The target is protein FAM136A from Brachionus, or possibly one domain of it.

Target sequence: MENFANKVQEEIDSIDREYLRKIQGNMFRCNANCCDNPNISQTDLERCLETCSHPAVKAQQFMNQQMQEIQDRVQRCLMSCADEIKDKAMFNKAEDLVNSAEMKKCSAKCEDEMLKILPNYTKKMREWLSKGNNL

Starting nanobody, numbered sequentially: DVQLVESGGGLVQAGGSLGLSCAASGTNFKKYDMGWYRQAPGKQREMVATSTSGGSTYYADSAKGRFTISRDNAKNTVYLQMNSLKPEDTAVYYCNYDRKIHKYIEIEYWGQGTQVTVSS

Here is the predicted structure of the unmutated complex.
């Protein structure tokens, strides 16, 4: 799964440069505006700052949800590999199953399938972040 | 159960030793931090030892001097050698593989755990 993880890293780095750090910068400018207002109470200041954080919090929650879905798919694929191999009753030890040629071949298929679907997730990430409807 | 597989747990007398291993299925995980965590009944899961992808090791205060973490990147395996075991080391031990890809985003995998029981 290293090639898949490297590709995910590359895509997240790109999404960070295109969207995520801009959202972070907007939050800090919003915070500065809150602090510069001499006419609000301490309680209203806290609410102002909290409102500033909403786009960054929502973006982080969305990105974490997408990453969790990706990781869940990887895990399900690897578990399916193991189940199919166990059905043949070839191994007494889990270590022998994990290191088997059959498991290595099936894991490589999982990586290839995950590489094929990754663009669906990164497209969704970019579309969500670009719309601004949750920012 | 097959993605990360812990082994080596069991029952041991106080003062004894156990070696844990955790093998990951799939390709090479050399860019991952690998670690051991434990959870005793009714307690929160806590870090025991970590081996970073960069070659550094870290230990909880309760483990220093008694436990040794090591890793074999060619085998996708992390080890925990536990010496001078105490009853308070009794817990389910979990392996963890973790790769941070953004300030708040990571790729992370957990094992299902192995029971370690230290009797007096």
């Amino acid at each position: 799964m290293e090639n898949f993880a490297n590709k995910v890293q590359e895509e997240i780095d790109s999404i960070d440069r295109e969207y995520l750090r801009k959202i972070q910068g907007n939050m800090f400018r919003c915070n500065a505006n809150c602090c510069d207002n001499p006419n609000i109470s301490q309680t209203d200041l806290e609410r102002c700052l909290e409102t500033c954080s909403h786009p960054a919090v929502k973006a982080q929650q969305f990105m974490n949800q997408q990453m969790q879905e990706i990781q869940d798919r990887v895990q399900r694929c690897l578990m399916s590999c193991a189940d199919e191999i166990k059905d043949k009753a070839m191994f007494n030890k889990a270590e022998d199953l994990v290191n088997s040629a059959e498991m290595k071949k099936c894991s490589a298929k999982c990586e290839d399938e995950m590489l094929k679907i990754l663009p669906n997730y990164t497209k969704k990430m970019r579309e969500w972040l670009s719309k601004g409807n949750n920012l | 159960d097959v993605q990360l597989v812990e082994s080596g747990g069991g029952l041991v007398q106080a003062g004894g030793s156990l070696g844990l291993s955790c093998a990951a299925s799939g390709t090479n995980f050399k860019k991952y931090d690998m670690g051991w965590y434990r959870q005793a009944p009714g307690k929160q899961r806590e870090m025991v030892a970590t081996s970073t992808s960069g070659g550094s090791t870290y230990y909880a205060d309760s483990a220093k001097g008694r436990f040794t973490i090591s890793r074999d990147n060619a085998k996708n395996t992390v080890y925990l050698q536990m010496n001078s075991l105490k009853p308070e080391d009794t817990a389910v031990y979990y392996c963890n593989y973790d790769r941070k890809i953004h300030k708040y985003i990571e790729i992370e995998y957990w094992g299902q755990g192995t029971q370690v029981t230290v009797s007096s």

Every structure here, like every gain, loss or lack of effect, is estimated by computation rather than measured.

## Mutant 1

R99→Q/I105→M/E106→L alters the binder's CDR3, where R99 contacts target A5 and N6, I105 packs against target M63 and M67, and the E106 backbone hydrogen-bonds to target Q71. The combination is predicted to be deleterious. No reliable pose emerges, so the cause is unclear, and the starting design remains the parent sequence.

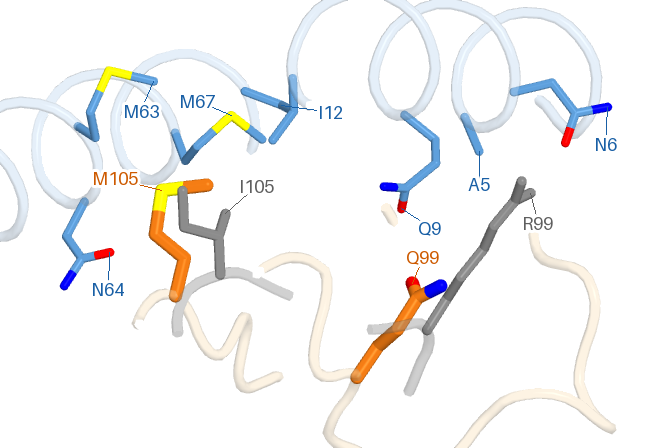
I105→M and R99→Q near target A5, N6, M63 and M67, with old side chains gray, new ones orange and target residues blue. Throughout, dashed lines are the polar contacts of just the one model drawn; some don't hold up in repeat predictions, and the text doesn't count them.

## Mutant 2

In K30→I/R99→L/Y109→F, CDR1 residue K30 has no stable partner, R99 hydrogen-bonds to target N6, and Y109 grazes target V74. These more hydrophobic replacements are predicted to be deleterious and are dropped. The binder cannot be placed with confidence.

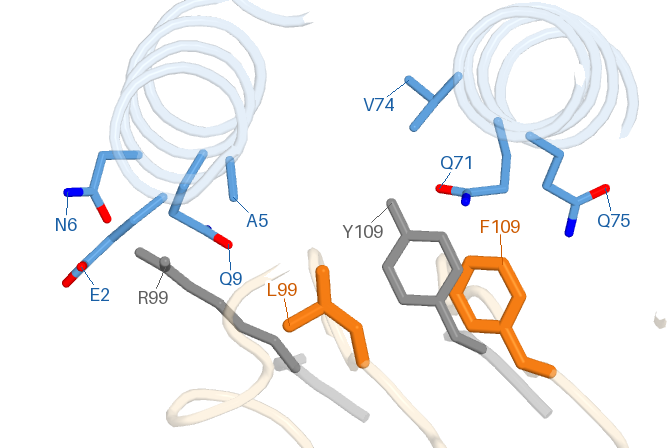
Y109→F and R99→L beside target A5, N6 and V74.

## Mutant 3

K31→R/R99→S/Y109→R changes both binder residues that hydrogen-bond to target N6, along with the tyrosine near target V74. The predicted effect is deleterious, and the parent sequence stands. Disturbing the bonds to N6 may matter, but the pose is too uncertain to tell.

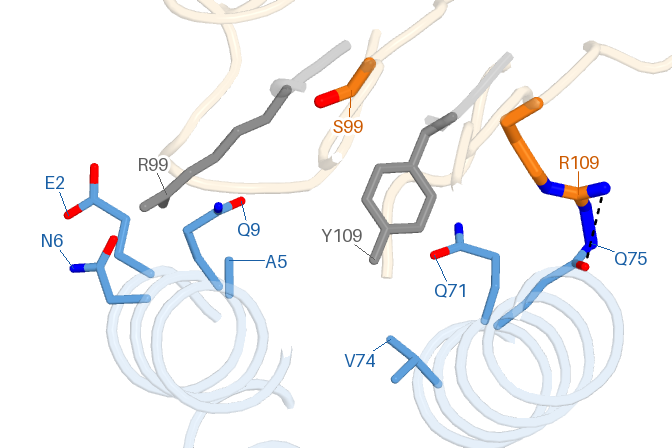
Y109→R and R99→S with target A5, N6 and V74.

## Mutant 4

K30→H/I101→Q/Y104→N replaces an unengaged lysine, the isoleucine lying against target Q9, I12 and M67, and the tyrosine against target Q60. It is predicted to be deleterious and is discarded. Polar amides may suit these packing sites poorly, though no dependable pose is available.

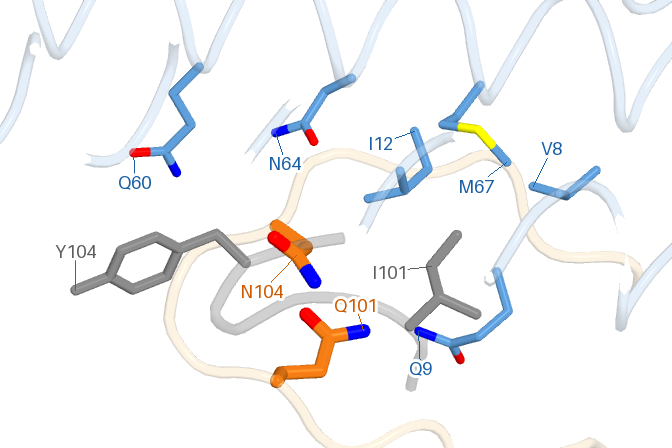
I101→Q and Y104→N, overlaid on the earlier design's pose, near target Q9, I12, Q60 and M67.

## Mutant 5

Before K103→R/I105→F/E108→Q, K103 makes no lasting contact, I105 rests on target M63 and M67, and the E108 backbone bonds to target Q71. The mutant is predicted to be beneficial and becomes the parent sequence.

The pose shifts, and R103 forms a salt bridge with target D16 and a hydrogen bond to target Q24, despite the like charge of target R21 nearby. F105 keeps both methionines and adds target L20 and Q60, while Q108 preserves the backbone bond. Arginine's branched hydrogen-bonding group and phenylalanine's broad ring plausibly both help, although neither is tested alone.

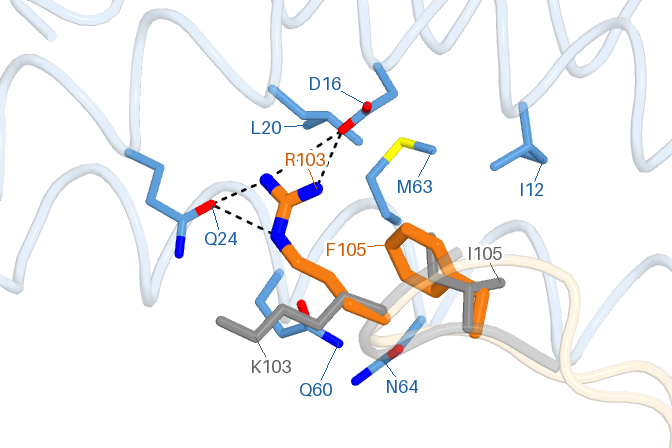
I105→F and K103→R among target D16, L20, Q24, Q60 and M63.

## Mutant 6

I101→Q/R103→H/I107→L alters the packing of I101 on target Q9, the bonds from R103 to target D16 and Q24, and the packing of I107 on target A5 and V8. It is predicted to be strongly deleterious and is set aside. No credible pose results, but histidine, shorter and mostly uncharged, probably cannot replace the salt bridge.

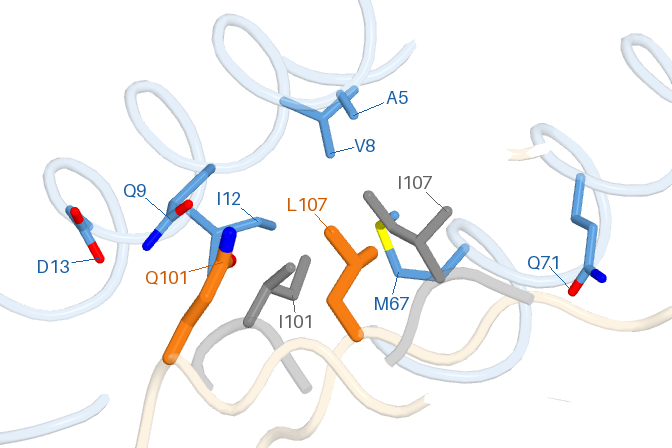
I101→Q and I107→L near target A5, V8 and Q9.

## Mutant 7

G26→A/I101→V/E106→S involves a CDR1 glycine without a partner, the isoleucine on target Q9 and a glutamate that brushes target M67. Predicted to be beneficial, it takes over as the parent sequence.

V101 packs on target V8 as well as Q9, and binder I107 gains target F4. A26 and S106 touch little or nothing. Valine may fit more snugly against this helix, though indirect effects of the other replacements remain possible.

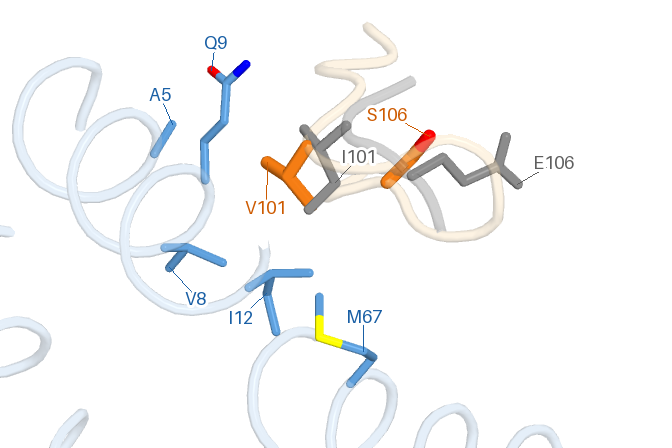
I101→V and E106→S beside target V8, Q9 and M67.

## Mutant 8

R103→H/Y104→F/Y109→W affects the salt bridge to target D16, the contacts of Y104 with target Q24 and Q60, and those of Y109 with target M1, V74 and L78. A strongly deleterious effect is predicted, so the parent sequence is kept.

H103 disengages, F104 only skims Q60, and W109 retains just V74. With both the arginine and the tyrosine hydroxyl gone, the bonds to Q24 disappear along with the salt bridge, which likely contributes.

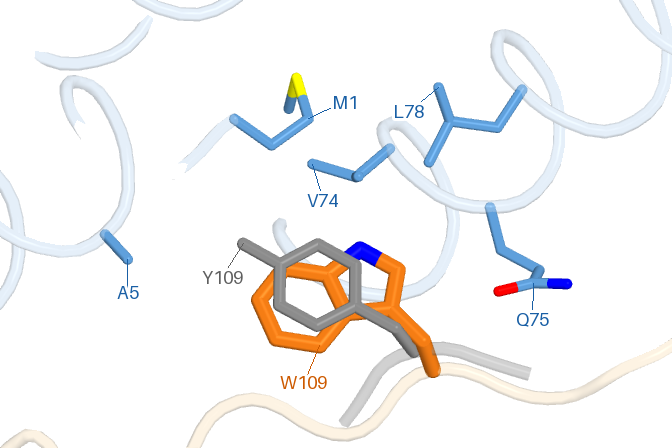
Y109→W near target M1, V74 and L78.

## Mutant 9

R103→L/Y104→K/F105→H replaces three neighbours that together cover target D16, Q24, Q60, M63 and M67. This mutant is predicted to be deleterious and is not retained.

L103 finds no partner, K104 scarcely reaches Q60, and H105 holds only the methionines. Leucine cannot make arginine's polar bonds, and histidine probably suits the nonpolar patch less well than phenylalanine.

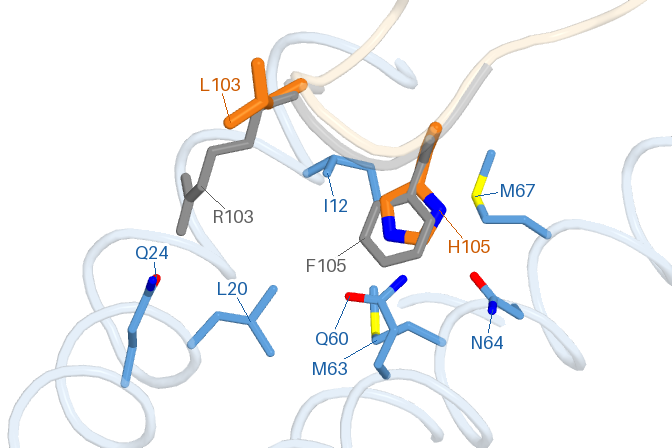
F105→H and R103→L with target Q24, Q60, M63 and M67.

## Mutant 10

In Y32→T/V101→M/Y109→F, CDR1 residue Y32 hydrogen-bonds to target E2, V101 sits on target V8 and Q9, and Y109 on target M1, V74 and L78. The replacements are predicted to be strongly deleterious, leaving the parent sequence unchanged.

T32 loses E2, and F109 trades M1 and L78 for target Q71 and Q75. M101 keeps its packing and adds a backbone bond to Q9, but binder Q3 and A23 lose target L78 and A94. The cost may therefore be spread across the interface.

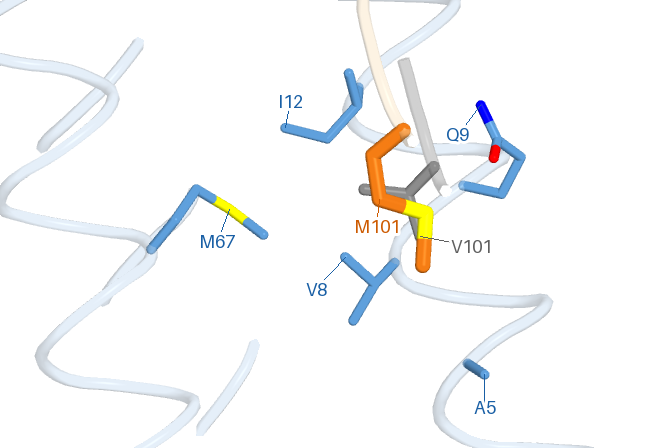
V101→M against target V8, Q9 and I12.

## Mutant 11

V101→I/R103→K/S106→K changes the valine on target V8 and Q9, the arginine bonded to target D16 and Q24, and a serine grazing target M67. It is predicted to be deleterious and is abandoned.

I101 adds M67 and K106 brushes target Q71, but K103 has no stable contact, and binder Y104 loses Q24. Lysine is likewise unengaged in the starting design, suggesting that positive charge alone is insufficient here.

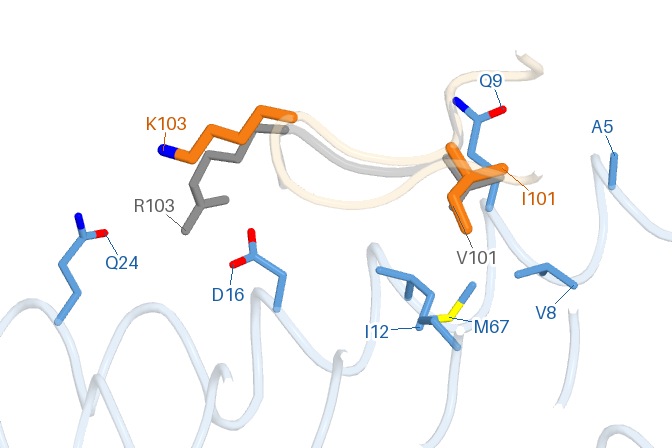
V101→I and R103→K near target V8, Q9, D16 and Q24.

## Mutant 12

Y97→W/V101→A/S106→G alters the valine on target V8 and Q9 and two residues lightly touching target E2 and M67. The prediction is strongly deleterious, and the parent sequence stays.

W97 and G106 lack stable contacts, while A101 makes only a backbone bond to Q9. Binder Y32 and R99 lose their bonds to target E2 and N6. Alanine may be too small, and glycine may loosen the loop.

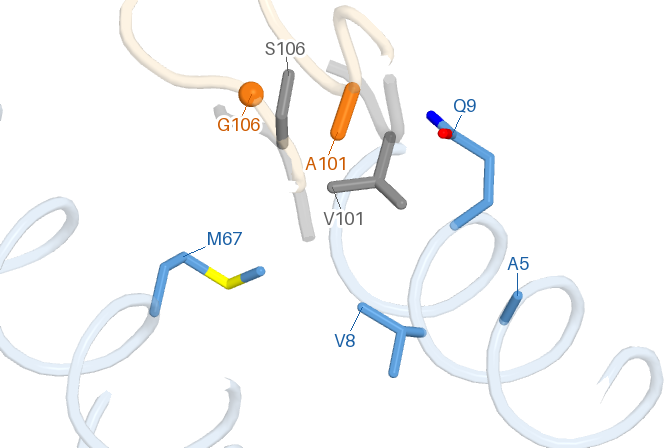
V101→A and S106→G beside target V8, Q9 and M67.

## Mutant 13

N28→D/F29→S/R99→F replaces two unengaged CDR1 residues and an arginine that forms a salt bridge with target E2, packs on target A5 and hydrogen-bonds to target N6 and Q9. The result is predicted to be beneficial, making this the parent sequence.

F99 packs across A5, N6 and Q9, and the binder's K100 backbone gains a bond to Q9. A flat ring on the helix may compensate for the lost polar bonds. D28 and S29 remain unengaged, but could contribute indirectly.

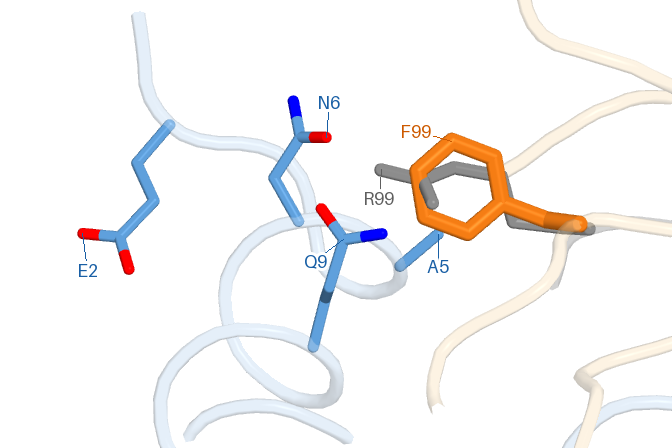
R99→F near target E2, A5, N6 and Q9.

## Mutant 14

F99→N/Y104→F/Y109→W changes three aromatics, which contact target A5, N6 and Q9, target Q24 and Q60, and target V74 and L78, respectively. It is predicted to be strongly deleterious and is not carried forward.

N99 loses the helix. F104 still packs and gains a backbone bond to Q60, but cannot hydrogen-bond to Q24, while W109 keeps both partners. Losing the ring at 99 is a plausible cause.

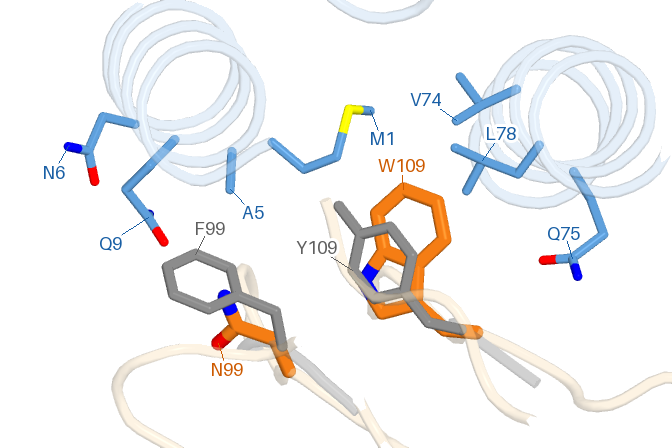
Y109→W and F99→N with target A5, N6, Q9, V74 and L78.

## Mutant 15

In A26→H/F99→Y/V101→L, A26 lies at the edge of target N99, while F99 and V101 together cover target A5, N6, V8 and Q9. The change is predicted to be strongly deleterious, so the parent sequence holds.

H26 reaches target K104, Y99 exchanges its packing for a hydrogen bond to Q9, and L101 trades V8 for target I12 and M67. Binder Q3 loses its bonds to target L78 and S107. The larger side chains may unseat the binder despite making new contacts.

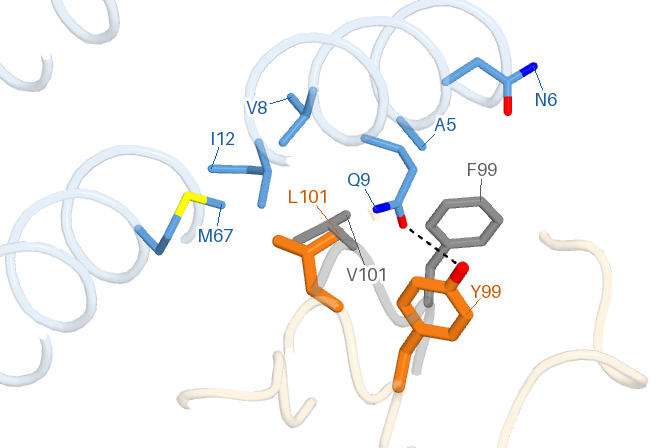
V101→L and F99→Y near target A5, V8, Q9 and I12.

## Mutant 16

V101→T/R103→D/F105→S alters the packing on target V8 and Q9, the salt bridge to target D16, and the ring against target Q60, M63, N64 and M67. It is predicted to be strongly deleterious and is rejected. The pose is unresolved, but aspartate could repel D16, and serine offers little packing surface.

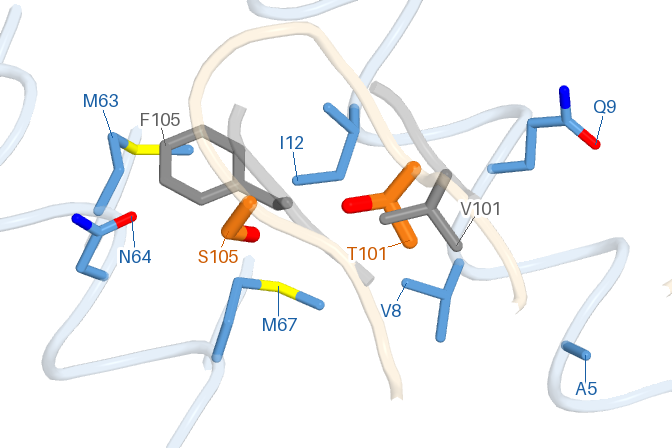
V101→T and F105→S beside target V8, Q9, M63 and M67.

## Mutant 17

R103→I/Q108→H/Y109→I replaces the arginine bonded to target D16 and Q24, the glutamine whose backbone bonds to target Q71, and the tyrosine on target V74 and L78. This is predicted to be strongly deleterious, and the parent sequence is retained. No trustworthy pose is found, although isoleucine clearly cannot supply a salt bridge.

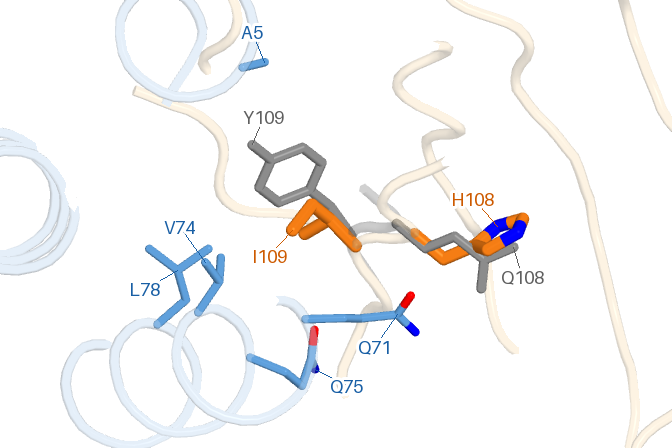
Y109→I and Q108→H near target Q71, V74 and L78.

## The resulting design

Mutant 13, which includes the replacements from mutants 5 and 7, is the best overall. It is predicted to be strongly beneficial relative to the start, with a confidently modelled interface.

Final sequence: DVQLVESGGGLVQAGGSLGLSCAASATDSKKYDMGWYRQAPGKQREMVATSTSGGSTYYADSAKGRFTISRDNAKNTVYLQMNSLKPEDTAVYYCNYDFKVHRYFSIQYWGQGTQVTVSS

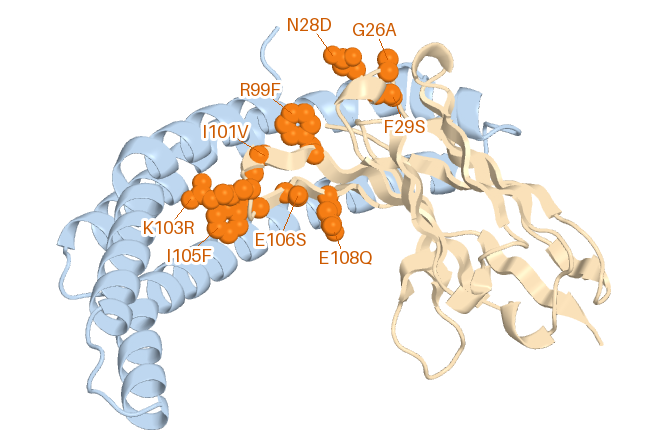
The final complex, with the target pale blue, the binder pale orange and side chains that differ from the start as orange spheres.

## What the target wants

The predictions favor a CDR3 lying across the target's helices, although every preference comes from grouped replacements. They favor phenylalanine at binder position 99 over target A5, N6 and Q9, and compact valine at 101 against target V8 and Q9. Binder H102 and R103 engage target D16, with R103 and Y104 hydrogen-bonding to target Q24. Phenylalanine suits 105, against target M63 and M67, and tyrosine suits 109, against target V74 and L78. The binder's framework extends the interface, with Q3 on target L78 and S107, V5 on target A94 and V98, and Q112 bonded to target D83 and K86.

The predictions disfavor giving up R103, even for lysine, removing the hydroxyl of Y104, or placing polar side chains at 101 or 105. They also argue against assuming that similar residues are interchangeable, since mutants carrying tyrosine at 99, leucine at 101, or phenylalanine or tryptophan at 109 all fare worse.